# An antibody Fv against a Francisella chagasin-domain protein

The target is a Francisella protein containing a proteinase inhibitor I42 (chagasin) domain. Its site combines a short helix, several strands and neighbouring loops.

Target sequence: MRKLLLMFVILPLFGYASMTQKDFKGVYADPIVLSEKQHTFNIDLPVDSTEGYKWFLVSPEYGYVNAISFKHDSIDVENSKWGGVDHFKFKTKPEFEDVPQKIVLRFECFQPFKKNVKPLVKKVVILSN

Starting Fv: VH: EVQLVESGPALVKPTQTLTLTCSFSGFSLSTSVFYLSWIRQPPGKALEWLALILKIGVQPYITYSSSLKTRLTISKDTSKSQVVLTMTNMDPVDTATYYCARIDHLEGSDNGILDLWGRGTLVTVSS VL: QPVLTQPPSASGTPGQRVTISCSGSSSNTGLDIDSWYQQVPGTAPKLLIYGKNNRPSGVPDRFSGSKSATSASLAISGLQSEDEADYYCAAVYHGPEDSMVFGGGTKLTVL

Modelled complex:
């Protein structure tokens, strides 16, 4: 008798063609508080990659943090890519750790090749402790 | 006057790495937004899209032709107002004229359009 | 990878109207055919039509375009000998990895 491994089918998180501002209401609603020893942090933003939407960090990048990597992960379900996650990784600069600081990262979501009339916006607050 | 000029070797040997440069005049990479694409055309054959780079916000967005992705690298040289394309492991089938072209958002289109092309540079890969 | 299909050739006599078709796969929902390029032999391509039916400065109004979701057409009215060239449609593919794609080209001969 063969034991068949049961594959769980994960339903897509986004069943719709476009995202709205409401889809991000609770995402990073509270500030990210970094501990004294924490020199890196991640920001993961859900995205509908099937229509080519992508998150971009648009301001500010300098003074206290550097962006060190960016990755789009999409879910490919039989040639239908039903959403994904955009991963941002940051490293703090020494200036951020010396004095309690607040950084507001502004992300905008749009299709890079299209005229960007009204992007979706997410602001993420980062606090040093 | 806005111009794009491709430069690079006219002849490469098989397995060598090709490096092509797109130089600008009439505009600068110091702006916070720019869009550029690389295209090639083998003699007597169709245009083939290779790669693009655009700069919106803090990080550049780069995408490559899926069939050539592992062989292509695009980079920006801000100090020289240049965009550089590198293509590894050249083969005689890669003999083509290589173009750089500007992507611009023209009134009346929803998408970026290749509105300005360089004159192209012929790269021959010896057999 | 998305594919745009054009007839490999077309022909007409001076004064005629010629159309060149361009079609994409129906399975490529992110595909948007959005431009046409003219390439005179020995020269770089130049933008001819963009969007539905826009012409950049210097393109005569006898060139026109139309498009639907997965297809596009270039029309040349009052055909002239100088219109003898290769014509390419192009599209943007909006997806997880965005791309641009060209049609195979149509060689137009003026008889």
């Amino acid at each position: 008798m063969r034991k068949l491994l049961l594959m769980f089918v994960i339903l897509p998180l986004f069943g719709y063609a476009s995202m709205t501002q409401k889809d991000f209401k609770g995402v990073y609603a509270d500030p990210i508080v970094l501990s004294e020893k924490q020199h890196t942090f991640n920001i993961d933003l859900p995205v509908d990659s099937t229509e080519g939407y992508k998150w971009f960090l648009v301001s500010p990048e300098y003074g206290y943090v550097n962006a060190i990597s960016f990755k789009h992960d999409s879910i490919d379900v039989e040639n239908s890519k039903w959403g994904g996650v955009d991963h941002f990784k940051f490293k703090t600069k020494p200036e951020f750790e010396d004095v309690p600081q607040k950084i507001v990262l502004r992300f905008e979501c749009f299709q890079p090749f299209k005229k960007n009339v009204k992007p979706l916006v997410k602001k993420v607050v980062i606090l040093s402790n | 006057e806005v111009q794009l000029v491709e430069s690079g070797p006219a002849l490469v040997k098989p397995t060598q790495t090709l490096t092509l440069t797109c130089s600008f005049s009439g505009f600068s990479l110091s702006t916070s937004v720019f869009y550029l694409s690389w295209i090639r055309q083998p003699p007597g054959k169709a245009l083939e899209w290779l790669a693009l780079i655009l700069k919106i916000g803090v990080q550049p967005y780069i995408t490559y032709s899926s069939s050539l992705k592992t062989r292509l690298t695009i980079s920006k040289d801000t100090s020289k107002s240049q965009v550089v394309l590198t293509m590894t492991n050249m083969d005689p089938v890669d003999t083509a004229t290589y173009y750089c072209a500007r992507i611009d958002h023209l009134e009346g289109s929803d998408n970026g359009i290749l509105d300005l092309w360089g004159r192209g540079t012929l790269v021959t890969v010896s057999s | 990878q998305p594919v745009l299909t054009q007839p490999p050739s077309a022909s007409g006599t001076p004064g005629q109207r010629v159309t060149i078709s361009c079609s994409g796969s129906s399975s490529n929902t992110g595909l948007d055919i959005d431009s046409w390029y003219q390439q005179v032999p020995g020269t770089a391509p130049k933008l001819l039509i963009y969007g539905k039916n826009n012409r950049p400065s210097g393109v005569p109004d006898r060139f026109s375009g139309s498009k639907s979701a997965t297809s596009a057409s270039l029309a040349i009215s009052g055909l002239q000998s100088e219109d003898e060239a290769d014509y390419y449609c192009a599209a943007v593919y909006h997806g997880p990895e965005d791309s641009m794609v060209f049609g195979g080209g149509t060689k137009l001969t003026v008889l």

All structures and binding effects here are model predictions, so experiments might show something different.

Numbering runs sequentially along each chain. Binder residues are marked VH or VL, and unmarked residues belong to the target. Each step is built on and compared with the reference, the best design so far, initially the starting Fv.

## CDR-L3, CDR-H2 and their neighbours

Step 1. VH Leu54 rests against Pro112 and Phe113, and VL Pro96 against Ser49 and Ser74. VL Asp98 forms a salt bridge with Lys54 and touches Phe113. What follows from VH p.Leu54Tyr with VL p.Pro96Gln/p.Asp98Gly?

Prediction: The variant is far inferior by the score, and the reference stays. No reliable binding arrangement emerges. Trading proline and aspartate for glutamine and glycine may loosen CDR-L3, while tyrosine may crowd the target loop.

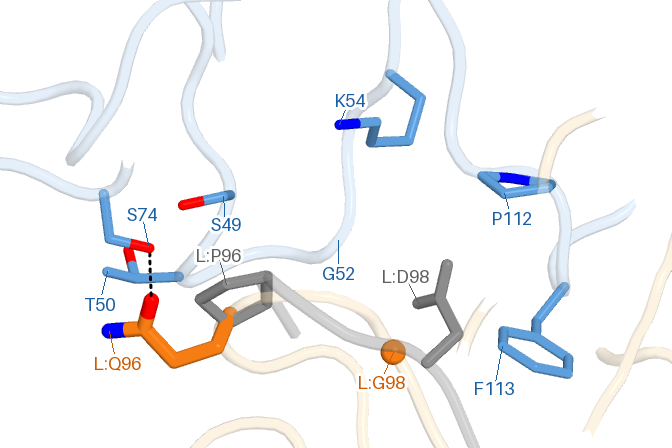
VL p.Pro96Gln/p.Asp98Gly near Ser49, Lys54 and Phe113, with old side chains gray, new ones orange and target residues blue. The close-ups each come from a single predicted structure, whose polar contacts are dashed; a bond that most other predictions lack is treated as absent in the text.

Step 2. VH Tyr35 grazes Pro112, while VL Pro96 lies against Ser49 and Ser74. How does VH p.Tyr35Ile with VL p.Pro96Asp fare?

Prediction: It underperforms in silico and is dropped. VH Ile35 still grazes Pro112, but VL Asp96 only brushes Asp73, a like charge. Despite some new contacts elsewhere, backbone hydrogen bonds to Leu57 and Lys115 disappear, suggesting a less favorable seating of the Fv.

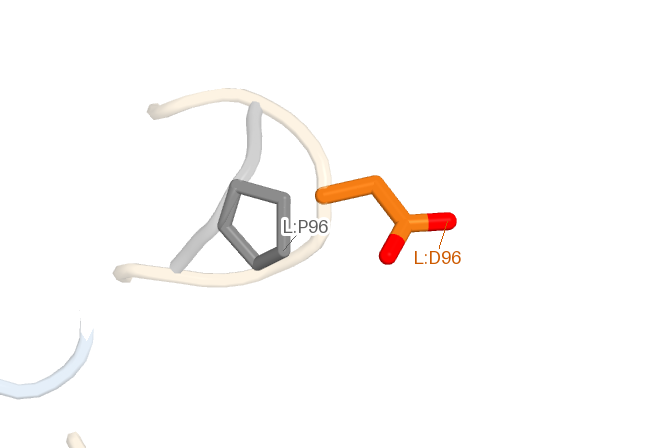
VL p.Pro96Asp, with the old binder laid onto the new pose and no target residue close enough to draw.

Step 3. VH Tyr61 sits against Lys54, Phe56 and Pro112. VH Gly57 skims Leu57 and Val58, and VL Tyr93 skims Phe113. What does VH p.Gly57Val/p.Tyr61Asp with VL p.Tyr93Lys do?

Prediction: It underperforms heavily in silico, leaving the reference in place. The complex cannot be modelled with confidence. Aspartate plausibly suits the largely nonpolar surface under VH Tyr61 poorly, though the other substitutions may contribute.

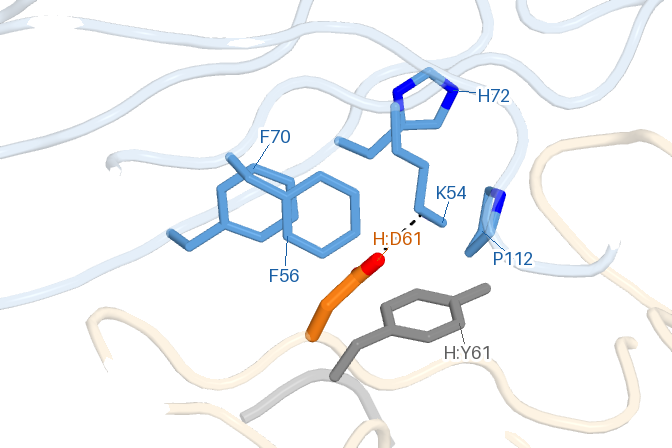
VH p.Tyr61Asp beside Lys54, Phe56, His72 and Pro112.

Step 4. VH Glu107 scarcely reaches Lys115, and VL Tyr93 scarcely reaches Phe113. Where does VH p.Glu107Asn with VL p.Tyr93Gln land?

Prediction: It is about level by the score and is not kept. VH Asn107 hydrogen-bonds to Lys115, while VL Gln93 has no lasting contact. Both positions appear peripheral.

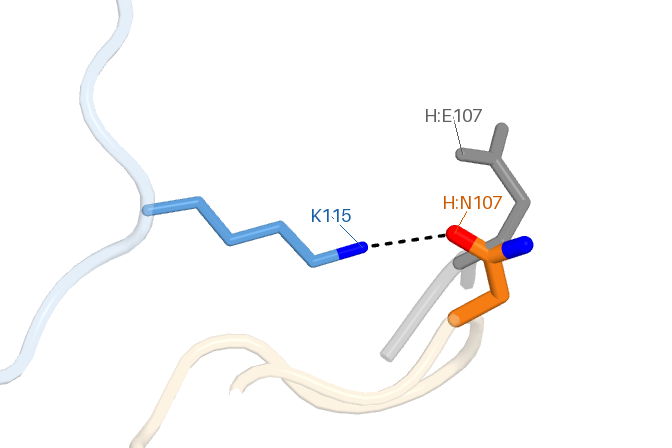
VH p.Glu107Asn beside Lys115.

Step 5. VH Val58 pairs backbones with Leu57 and leans on it and Glu61. VH Tyr61 covers Lys54, Phe56 and Pro112, and VL His94 meets Phe113 and Lys114. What comes of VH p.Val58Asn/p.Tyr61Leu with VL p.His94Ser?

Prediction: The reference is far superior by the score and remains. The variant's placement is uncertain. Shrinking the rings and making valine polar probably sacrifices packing across the site.

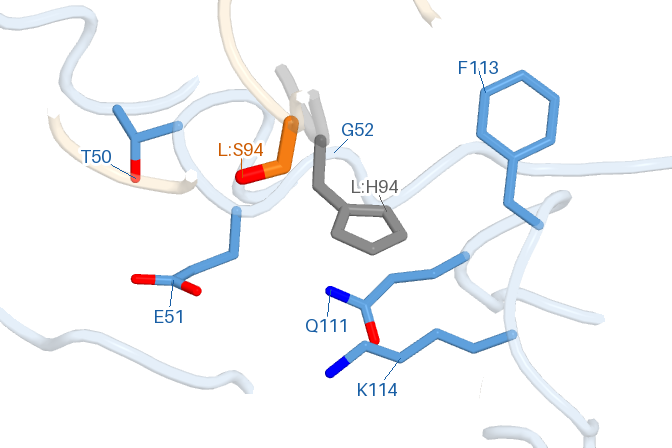
VL p.His94Ser, laid onto the earlier pose near Glu51, Phe113 and Lys114.

Step 6. VH Gly112 shares a backbone hydrogen bond with Phe113, and VL Pro96 touches Ser49 and Ser74. How does VH p.Gly112Glu with VL p.Pro96Asn compare?

Prediction: By the score it is greatly inferior, so it is discarded. No dependable pose results. Glutamate may be too large and charged where the backbones meet, or CDR-L3 may miss proline's rigidity.

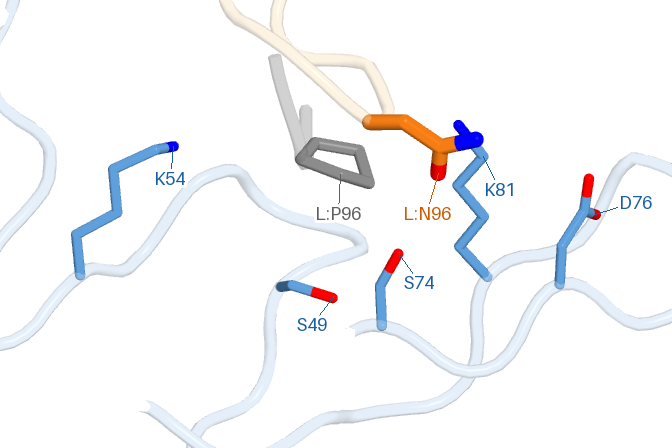
VL p.Pro96Asn, laid onto the earlier pose near Ser49, Lys54 and Ser74.

Step 7. VH Ile56 contacts Phe110, VH Tyr61 contacts Lys54, Phe56 and Pro112, and VH Glu107 lightly touches Lys115. What is the effect of VH p.Ile56Leu/p.Tyr61Arg/p.Glu107Arg?

Prediction: The variant underperforms by a wide margin in silico, and the reference holds. The model finds no convincing complex. The arginines could be repelled by nearby lysines, and the tyrosine's packing surface is removed.

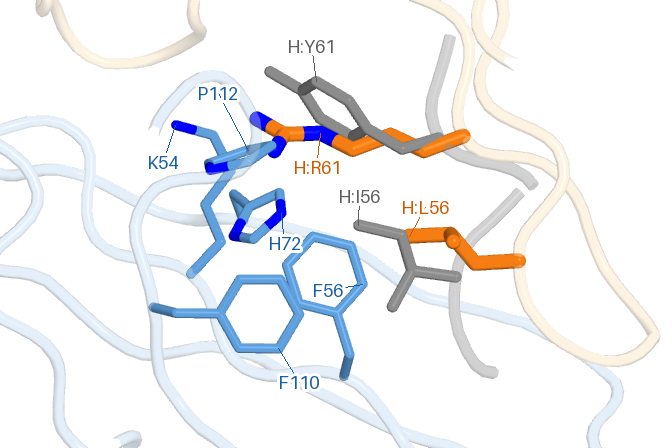
VH p.Ile56Leu/p.Tyr61Arg, laid onto the earlier pose near Lys54, Phe56 and Phe110.

## The CDR1 loops and the surroundings of Phe113

Step 8. Neither VH Val33 nor VL Gly30 touches the target consistently. What does VH p.Val33Arg with VL p.Gly30Asn bring?

Prediction: It outperforms in silico and becomes the reference. VL Asn30 hydrogen-bonds to the backbone of Thr50, and VH Leu106 gains a hydrogen bond from its backbone to Lys115. VH Arg33 makes no steady contact. The new bonds may explain the gain, though neither substitution is tested alone.

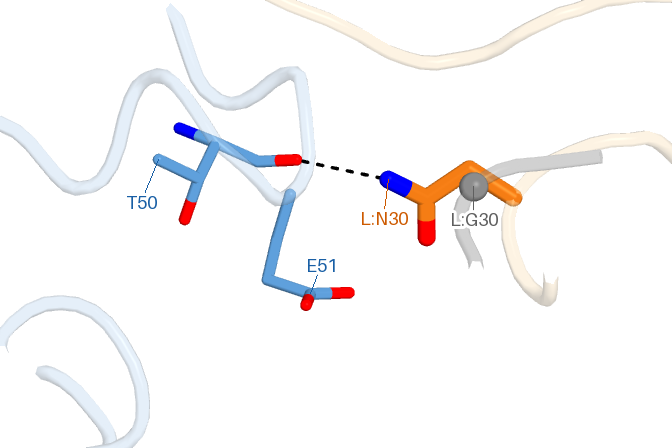
VL p.Gly30Asn beside Thr50 and Glu51.

Step 9. VH His105 lies against Lys115, VH Gly112 pairs backbones with Phe113, and VL Asp34 has no stable contact. How does VH p.His105Phe/p.Gly112Ala with VL p.Asp34Ser perform?

Prediction: This variant is superior by the score and takes over as the reference. VH Phe105 spreads across Phe113, Lys114 and Lys115. VH Ala112 keeps the backbone bond and adds packing against Phe113, while VL Ser34 stays out of contact. Extra nonpolar coverage probably outweighs VH Leu54 leaving Pro112 and VL Glu97 approaching the like-charged Asp73.

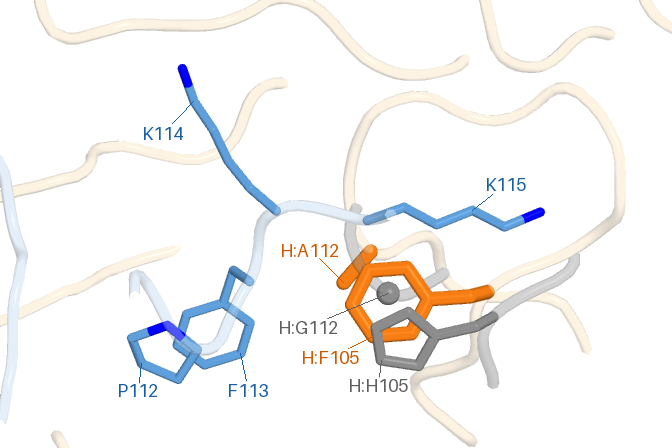
VH p.His105Phe/p.Gly112Ala beside Phe113, Lys114 and Lys115.

Step 10. VH Tyr35 grazes Pro112, while VH Leu52 and VL Val92 both press on Phe113. What happens with VH p.Tyr35Gly/p.Leu52Ile and VL p.Val92Trp?

Prediction: The combination outperforms in silico and is carried forward. VH Ile52 and VL Trp92 both contact Phe113, joined by framework VH Thr63, and VH Gly35 makes no steady contact. VH Asn111 reaches Lys114 as VH Phe105 leaves it, and VH Ala112 loses its packing. Removing the tyrosine may make room for tryptophan in a reshaped pocket around Phe113.

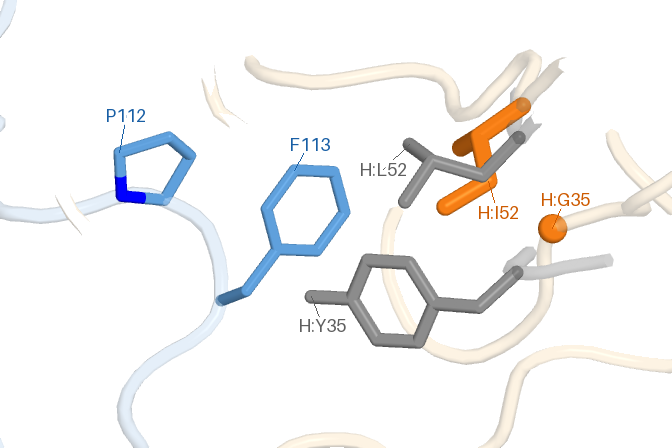
VH p.Tyr35Gly/p.Leu52Ile near Pro112 and Phe113.

## CDR-H3 and the residues facing Lys54

Step 11. VH Tyr61 now spans Lys54, Phe56, His72, Pro112 and Phe113. VH Asp110 pairs backbones with Lys115, and VL Pro96 rests on Ser49 and Thr50. What results from VH p.Tyr61Thr/p.Asp110Pro with VL p.Pro96Tyr?

Prediction: It is markedly inferior by the score, and the reference stays. No trustworthy pose is found. Threonine is probably too short to cover this surface, and proline, lacking an amide hydrogen, may disrupt the backbone pairing.

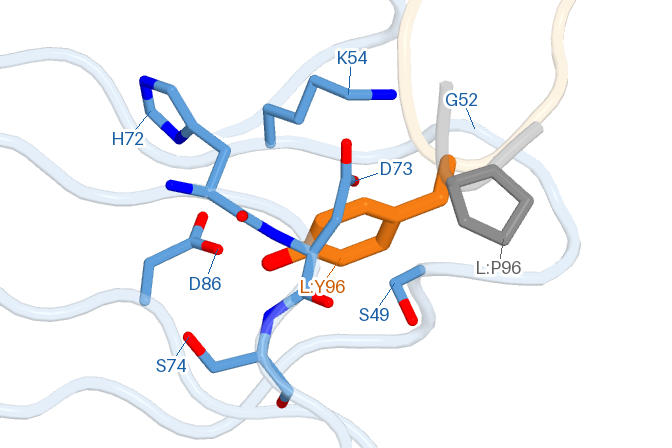
VL p.Pro96Tyr, laid onto the earlier pose near Ser49, Lys54 and Asp73.

Step 12. VH Tyr61 has those same partners, and VH Phe105 touches Phe113 and Lys115. How does VH p.Tyr61Met/p.Phe105Met fare?

Prediction: The pair underperforms in silico and is set aside. VH Met61 loses His72 but keeps the other partners. VH Met105 still touches Phe113 and hydrogen-bonds to Lys115 through its backbone. VH Gln59 gains contacts with Phe56 and Leu57, yet flexible methionines may fill the interface less well than flat rings.

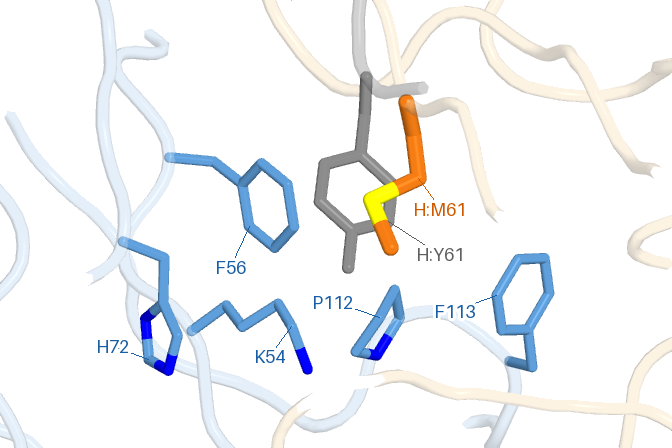
VH p.Tyr61Met among Lys54, Phe56, His72, Pro112 and Phe113.

Step 13. VL Asn30 bonds to the Thr50 backbone, while VL Asp98 forms a salt bridge with Lys54 and touches Phe113. What does VL p.Asn30Asp/p.Asp98Pro do?

Prediction: It performs about equally in silico, so the reference is retained. VL Asp30 loses the bond and sits near the like-charged Glu51. VL Pro98 packs against Lys54 and Phe113, and the backbone bond to Lys54 moves from VL Gly95 to VL Pro96. Packing may compensate for the lost polar contacts.

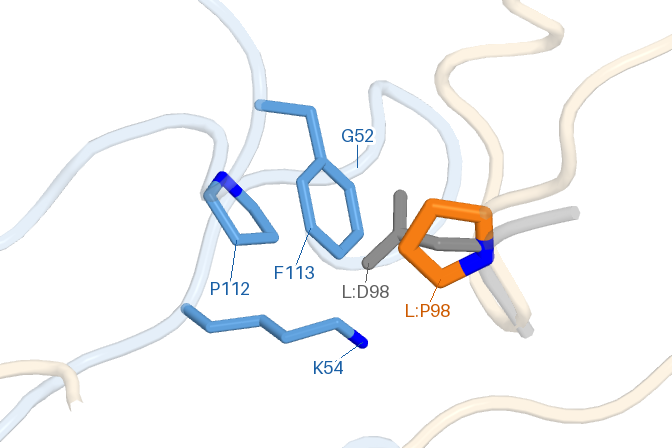
VL p.Asp98Pro beside Lys54 and Phe113.

Step 14. VH Phe105 contacts Phe113 and Lys115, VH Gly108 brushes Lys115, and VH Asp110 pairs backbones with that lysine. Where does VH p.Phe105Arg/p.Gly108Leu/p.Asp110Asn land?

Prediction: The score is essentially unchanged, as is the reference. VH Arg105 hydrogen-bonds to the Pro112 backbone, and VH Leu108 has no lasting contact. VH Asn110 keeps the backbone pairing and leans on Lys115, while VH Leu106 meets Lys114 and Lys115. These contacts may offset the lost ring.

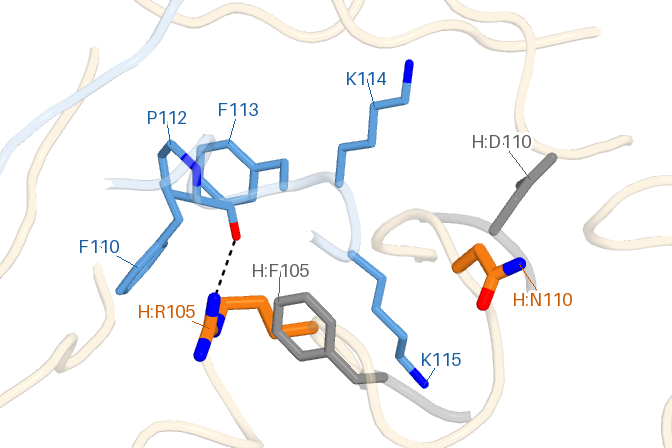
VH p.Phe105Arg/p.Asp110Asn beside Pro112, Phe113 and Lys115.

## The whole interface

The best design comes from step 10. It carries VH p.Val33Arg/p.Tyr35Gly/p.Leu52Ile/p.His105Phe/p.Gly112Ala and VL p.Gly30Asn/p.Asp34Ser/p.Val92Trp. It far outperforms the start in silico, with a confidently modelled interface.

Final Fv: VH: EVQLVESGPALVKPTQTLTLTCSFSGFSLSTSRFGLSWIRQPPGKALEWLAIILKIGVQPYITYSSSLKTRLTISKDTSKSQVVLTMTNMDPVDTATYYCARIDFLEGSDNAILDLWGRGTLVTVSS VL: QPVLTQPPSASGTPGQRVTISCSGSSSNTNLDISSWYQQVPGTAPKLLIYGKNNRPSGVPDRFSGSKSATSASLAISGLQSEDEADYYCAAWYHGPEDSMVFGGGTKLTVL

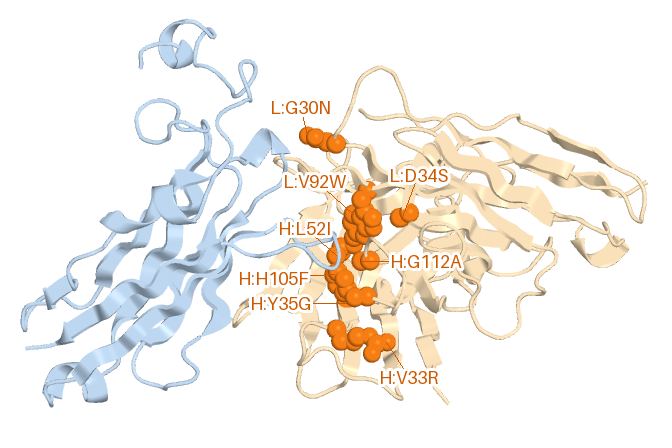
The final complex, with the target pale blue, the binder pale orange and side chains that differ from the start as orange spheres.

The predictions favor enclosing Phe113 in nonpolar and aromatic side chains, such as VH Ile52, VH Leu54, VH Phe105, VL Trp92 and VL His94. They also favor the broad ring of VH Tyr61 over Lys54, Phe56 and Pro112, branched hydrophobic residues at VH 56 and 58, and proline at VL 96. Every variant replacing VH Tyr61 or VL Pro96 does worse, although always alongside other substitutions.

Backbone pairing runs from VH 58, 110 and 112 to Leu57, Lys115 and Phe113, respectively, with a small residue apparently preferred at VH 112. There is more latitude elsewhere: arginine at VH 105, aspartate at VL 30 and proline at VL 98 all appear in variants that match the reference. The predictions argue against small or charged residues at VH 61, a large charged one at VH 112, and proline at VH 110.